# Fitting a minibinder to a gamma carbonic anhydrase family protein

How do you grip a surface where greasy side chains, charges and exposed backbone lie side by side? That is the problem posed by this site on a bacterial gamma carbonic anhydrase family protein. Burying its nonpolar parts can pay, but polar groups that lose their water need new partners.

The target sequence: MTVMAFEGMVPRIPASVTLMPGSVVVGDVELGEGCSVWFNTVVRGDVNWIRIGNNTNIQDGAVLHVTNGAAPLRIGNGVTIGHLAMLHGCTVENHCLIGMHATVLDGAIIGEESLVAAGAVVLENTIVPPRSLVAGVPAKVRRSLSDEEVANLHRSEGNYIEYCRRFAADSAILPGRPTGEDD

The starting minibinder, our first lead: MKKKLLKLVKFKDEKGRRVDVSFADYNGNGKADRVFVLIEEDVLMFILDENDNIKSVRLMYDDKTFVVYEN

Structure prediction before any mutation:
Amino acid sequence: MTVMAFEGMVPRIPASVTLMPGSVVVGDVELGEGCSVWFNTVVRGDVNWIRIGNNTNIQDGAVLHVTNGAAPLRIGNGVTIGHLAMLHGCTVENHCLIGMHATVLDGAIIGEESLVAAGAVVLENTIVPPRSLVAGVPAKVRRSLSDEEVANLHRSEGNYIEYCRRFAADSAILPGRPTGEDD
Amino acid sequence: MKKKLLKLVKFKDEKGRRVDVSFADYNGNGKADRVFVLIEEDVLMFILDENDNIKSVRLMYDDKTFVVYEN
Repeated sequence: MTVMAFEGMVPRIPASVTLMPGSVVVGDVELGEGCSVWFNTVVRGDVNWIRIGNNTNIQDGAVLHVTNGAAPLRIGNGVTIGHLAMLHGCTVENHCLIGMHATVLDGAIIGEESLVAAGAVVLENTIVPPRSLVAGVPAKVRRSLSDEEVANLHRSEGNYIEYCRRFAADSAILPGRPTGEDD
Repeated sequence: MKKKLLKLVKFKDEKGRRVDVSFADYNGNGKADRVFVLIEEDVLMFILDENDNIKSVRLMYDDKTFVVYEN
């Protein structure tokens, strides 16, 4: 993992946060307690700030970025940000799930306990009410979520807390190996 | 941790369009300060002050967001 200061701005990362190998966190970034930043994920608060609540998991290969002056990034508590998601200058309220490979653009607000479907593209300034299913390219609010669907979003938070415990208990970075290829 | 969503009312209008009305407490005082009206895929959002006066009305229609009213 790589944690970088930029122009005197130092990321604030509690000891309870898990940073997986290949993760990168830069600049004006605050992470809440119990967050996890998974393999090859980039969180870059260089030209604006990034604030992330407690117990949020940011899965492999995600990119979190901002727009200078105009669009910071705010993510709430217990949010799941799926593999390869692109979040840029938006607001994601508590306990949302952002599906893998989804894009959420500047000024969009994803209301709490909402599900953004895999591969969706949420355009700038999109308003998503709480407990919504959002899907498509461009993404649209399709319907409200059921109580059981919302419970699944909360289970995702708990699953990732447990995965971090399992990695801490029984995993190891092995010594480097010679590559099998000439570069 | 308090939920922001206070109440959700679902119905269909006489043309069969899905209508969801959400009442939410974003400032945490136990009283709704956001009201969302979802008609199919369009959203009207009311932002209320502590006295239930309308501060702002925003409309999401045809993939665009408009400020319809701002106090």

Every structure here is predicted, and every effect reflects a model's rating of the interface rather than a measurement. All substitutions are in the binder.

## 1. What does K4N do in the N-terminal loop?

Binder K4 forms a salt bridge with target E93 and a backbone hydrogen bond to target E112. With asparagine, the design ranks about level with the lead, which stays. The variant's pose is uncertain, but the tie suggests that a positive charge is dispensable here.

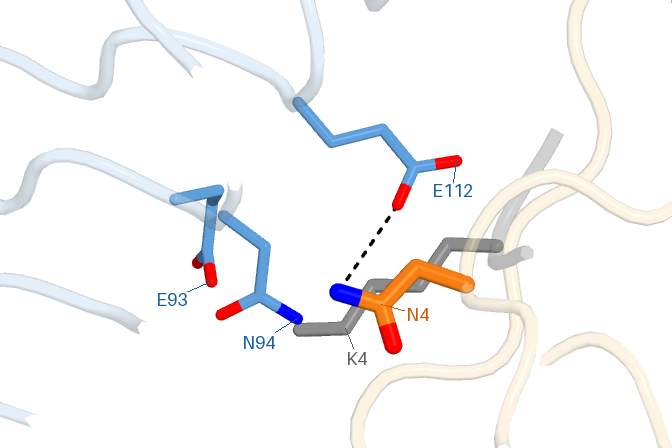
K4N beside target E93, N94 and E112, with the old side chain gray, the new one orange and the target's residues blue. Each close-up shows one of several predicted models, with close polar atoms joined by dashes; only those that persist from model to model count as bonds in the text.

## 2. How does K10W/D63N fare?

Binder K10, in the first strand, grazes target S144 and L145, while loop residue D63 pairs with target K140. Predicted binding is essentially unchanged, and neither substitution is kept. No reliable pose emerges. The salt bridge may matter little, unless the two changes offset each other.

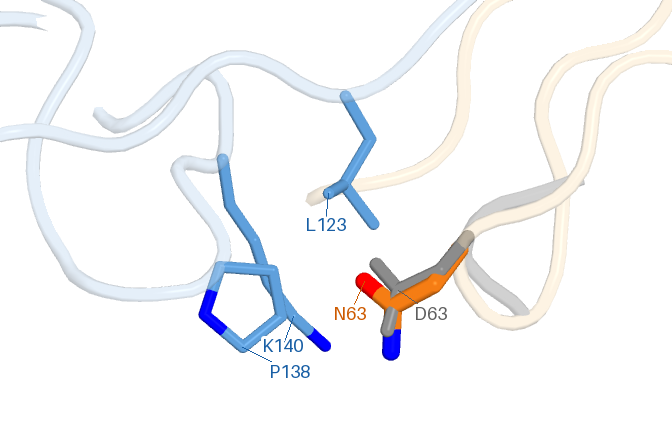
D63N with target L123, P138 and K140.

## 3. What happens with D20E/L38F?

In neighboring binder strands, D20 hydrogen-bonds to target S144 and L38 rests against target V141. The pair is computed to be unfavorable and is dropped. Both side chains grow, so crowding is plausible, but the model cannot place the variant with confidence.

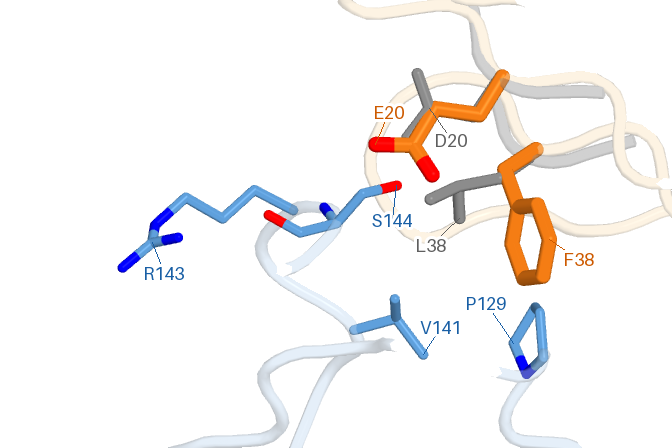
D20E/L38F, overlaid on the lead's pose, with target P129, V141, R143 and S144.

## 4. Does L5W/D63M change the picture?

Binder L5 lies against target P130 and R131, its backbone bonded to target E112. D63 still pairs with target K140. This variant ranks lower and is set aside. Tryptophan may be too bulky, or methionine ill suited to a spot beside lysine; without a dependable pose, both are guesses.

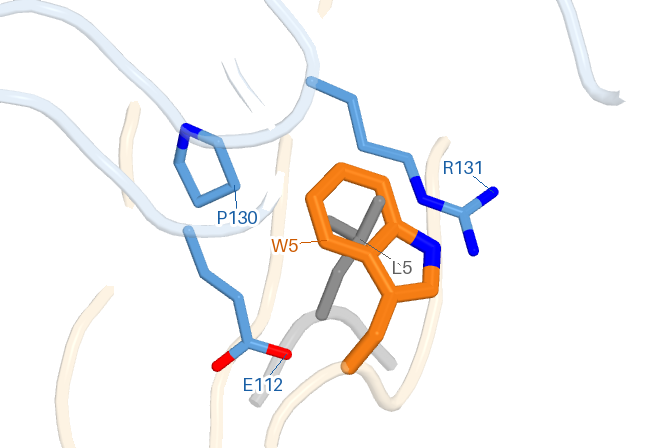
L5W with target E112, P130 and R131.

## 5. What comes of K4H/F36W?

Binder K4 meets target E93 and E112, and F36, in the third strand, covers the target's nonpolar I127, P129 and P130. Together the substitutions are expected to hurt, so the lead stands. The larger ring might fit that patch poorly, though the pose is unresolved and histidine could be responsible.

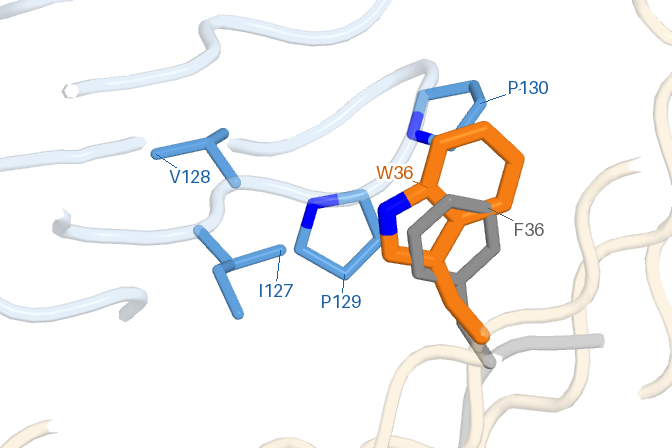
F36W with target I127, V128, P129 and P130.

## 6. How does the fifth strand take M60Q?

Binder M60 sits against target T126 and I127. Glutamine is predicted to strengthen binding, and this design becomes the current lead.

Q60 keeps those contacts and adds a hydrogen bond to the backbone of target I127. The likely benefit is similar reach with a polar tip that can satisfy exposed backbone. Elsewhere, binder E41 gives up its salt bridge to target K140 and settles against target R142.

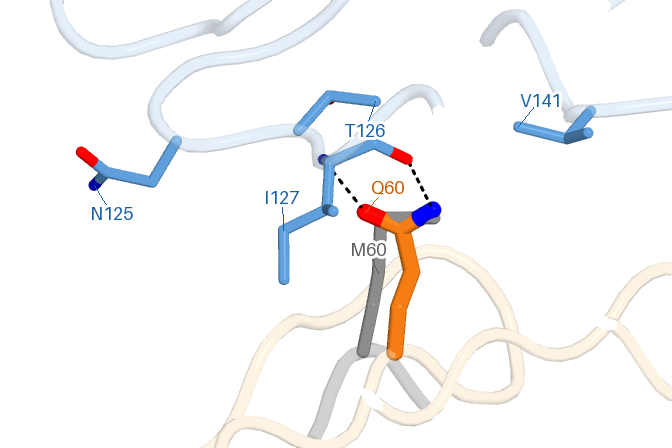
M60Q with target N125, T126, I127 and V141.

## 7. What is the effect of L38P/T65S?

Binder L38 touches target V141 and R143. In the last strand, T65 touches target I127 and hydrogen-bonds to the backbone of target N125. The variant ranks far lower and is discarded. Its pose is unclear. Proline lacks the backbone NH used in strand pairing, making it a suspect, but serine also removes a methyl group near the target.

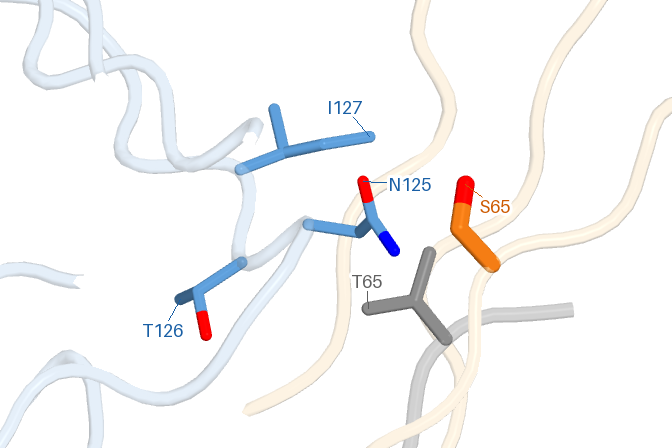
T65S with target N125, T126 and I127.

## 8. Where does K4D leave the design?

In the current lead, binder K4 contacts target E93 and E112, with the like-charged target R74 nearby. Aspartate makes the design much less likely to bind, by the model, so lysine stays. No trustworthy pose is available, but repulsion from the target's glutamates would explain why aspartate fares so much worse than similarly sized, neutral asparagine.

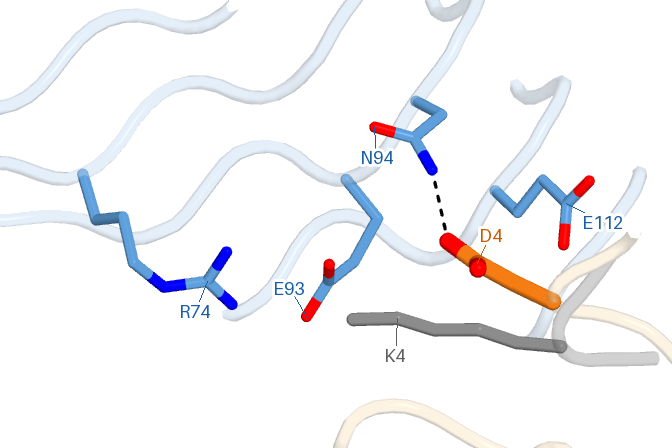
K4D with target R74, E93, N94 and E112.

## 9. What does M1Q/L5F bring?

Binder M1 leans on target N77 and H95, and L5 on target P130 and R131. The combination is computed to be favorable, and both substitutions enter the current lead.

Q1 hydrogen-bonds to target N77 and leaves H95. F5 keeps leucine's partners and its backbone bond to target E112, perhaps offering proline and arginine a flat face with less bulk than tryptophan. Either change could account for the gain.

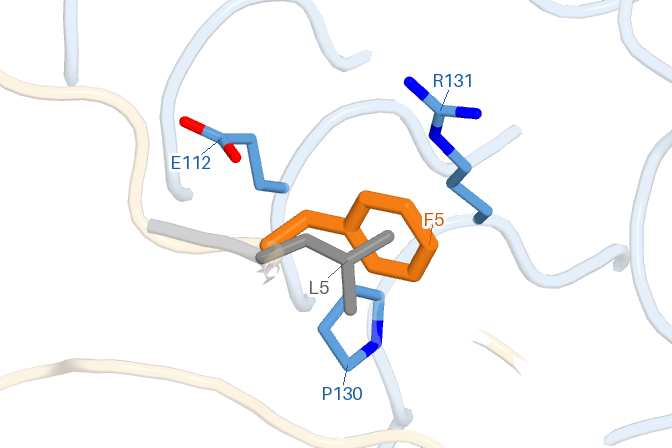
L5F with target E112, P130 and R131.

## 10. How does the interface respond to F36G?

Binder F36 still spans target I127, P129 and P130. Glycine is predicted to weaken binding sharply and is not adopted. The model finds no convincing pose. Removing the ring probably leaves the nonpolar patch uncovered, and glycine may also loosen the binder's strand.

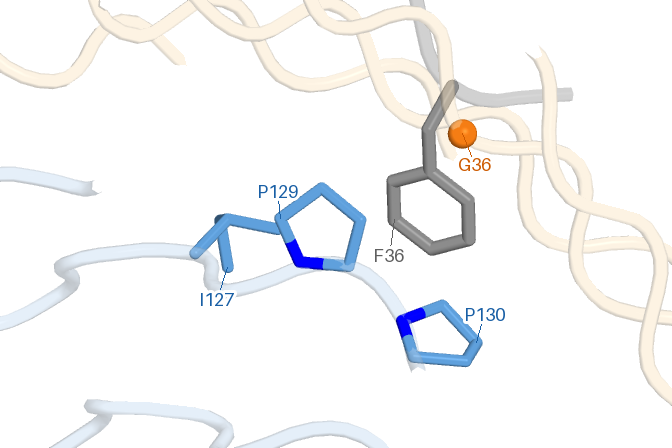
F36G with target I127, P129 and P130.

## 11. And what about V43A?

Binder V43, in the fourth strand, nestles against target P129 and V141. Alanine ranks far below the current lead, so valine remains. The new geometry is uncertain, but trimming valine's branches likely opens a gap and costs the sheet a good strand former.

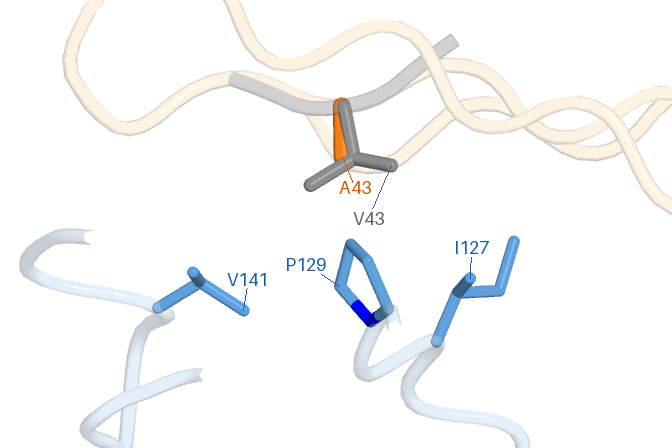
V43A with target I127, P129 and V141.

## 12. What does K4S make of the glutamates?

Binder K4 retains its salt bridge to target E93 and its backbone bond to target E112. Serine is expected to help, and the variant takes over as the current lead.

S4 hydrogen-bonds to both glutamates while keeping the backbone bond. A short hydroxyl seems to have a geometry that asparagine, which only tied, cannot match. Other contacts shift too: binder K10 bonds to the backbone of target L145, and binder D63 loses its salt bridge to target K140.

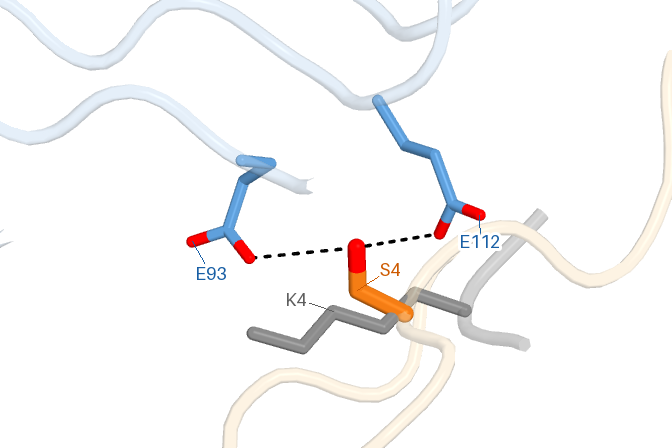
K4S with target E93 and E112.

## 13. Does R58Q make a difference?

Binder R58, in the fifth strand, only brushes target I127. The ranking hardly moves, and arginine is retained. Glutamine makes the same glancing contact, suggesting that this position contributes little.

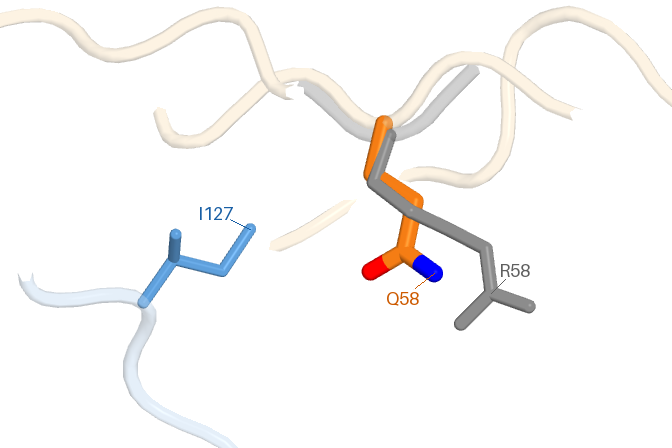
R58Q with target I127.

## 14. How does D20Y play out?

Binder D20 hydrogen-bonds to target S144. Tyrosine is computed to be strongly unfavorable, leaving the current lead in place.

Y20 lies against target R143 and S144 and bonds to the latter's backbone. However, binder S4 loses its hydrogen bond to target E93, F5 its packing with target E112, and L8 its contact with target R131. Accommodating the ring may disturb the N-terminal grip, outweighing the local gains.

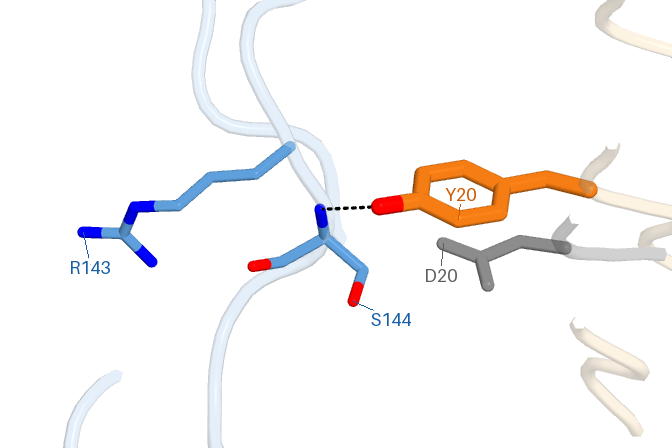
D20Y with target R143 and S144.

## 15. What follows from L8M/D63G?

Binder L8, in the first strand, touches target R131, and D63 now rests against target P138. This design ranks higher and becomes the current lead.

M8 reaches target S144 instead, while G63 just skims target K140. Flexible methionine may fit better, or glycine may relax the loop. The contacts do not settle which matters.

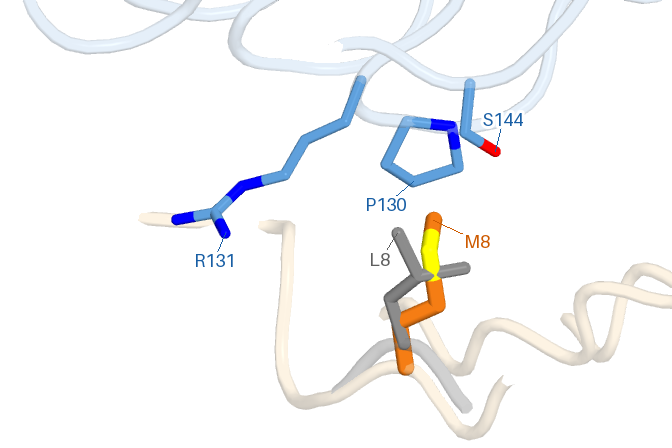
L8M with target P130, R131 and S144.

## 16. How does S4A/F36L compare?

Binder S4 hydrogen-bonds to target E93 and E112, and F36 covers target I127, P129 and P130. By the model, the variant is far less likely to bind, and it is not kept.

A4 preserves the backbone bond to target E112 but has no hydroxyl for the glutamates. L36 touches the target's prolines but misses I127. Either loss, or both, could explain the drop.

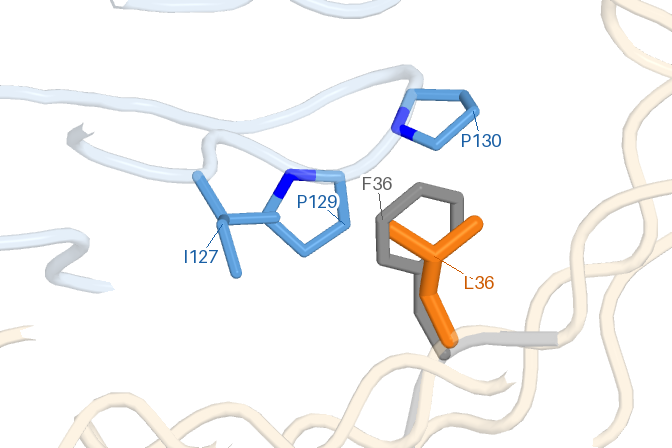
F36L with target I127, P129 and P130.

## What does this target want?

The best design comes from round 15 and carries M1Q/K4S/L5F/L8M/M60Q/D63G. It ranks far above the start, with a confidently predicted interface.

Its sequence: QKKSFLKMVKFKDEKGRRVDVSFADYNGNGKADRVFVLIEEDVLMFILDENDNIKSVRLQYDGKTFVVYEN

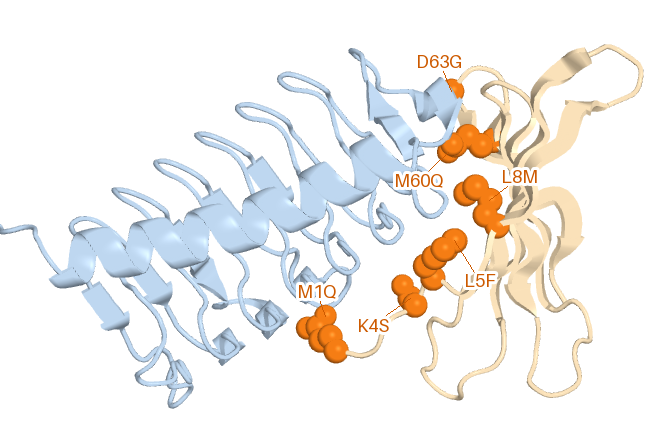
The final complex, with the target pale blue, the binder pale orange and side chains that differ from the start as orange spheres.

The predictions favor a well-fitted nonpolar center, with binder F36 and V43 covering the target's I127, P129 and P130 patch and binder L38 against target V141. Around it, they favor precise hydrogen bonds: binder S4 to target E93 and E112, Q60 to the backbone of target I127, and D20 to target S144.

Binder Q1 near target N77 and F5 against target P130 and R131 are supported only as a pair, as are M8 and G63. Salt bridges from binder E41 to target R142 and from D62 to target K140 complete the modelled rim, though neither is tested directly.

On the binder, the predictions argue against shrinking positions 36 or 43, a negative charge at 4 and a bulky ring at 20. More tentatively, since they appear only in pairs, they also discourage proline at 38 and tryptophan at 5 or 36.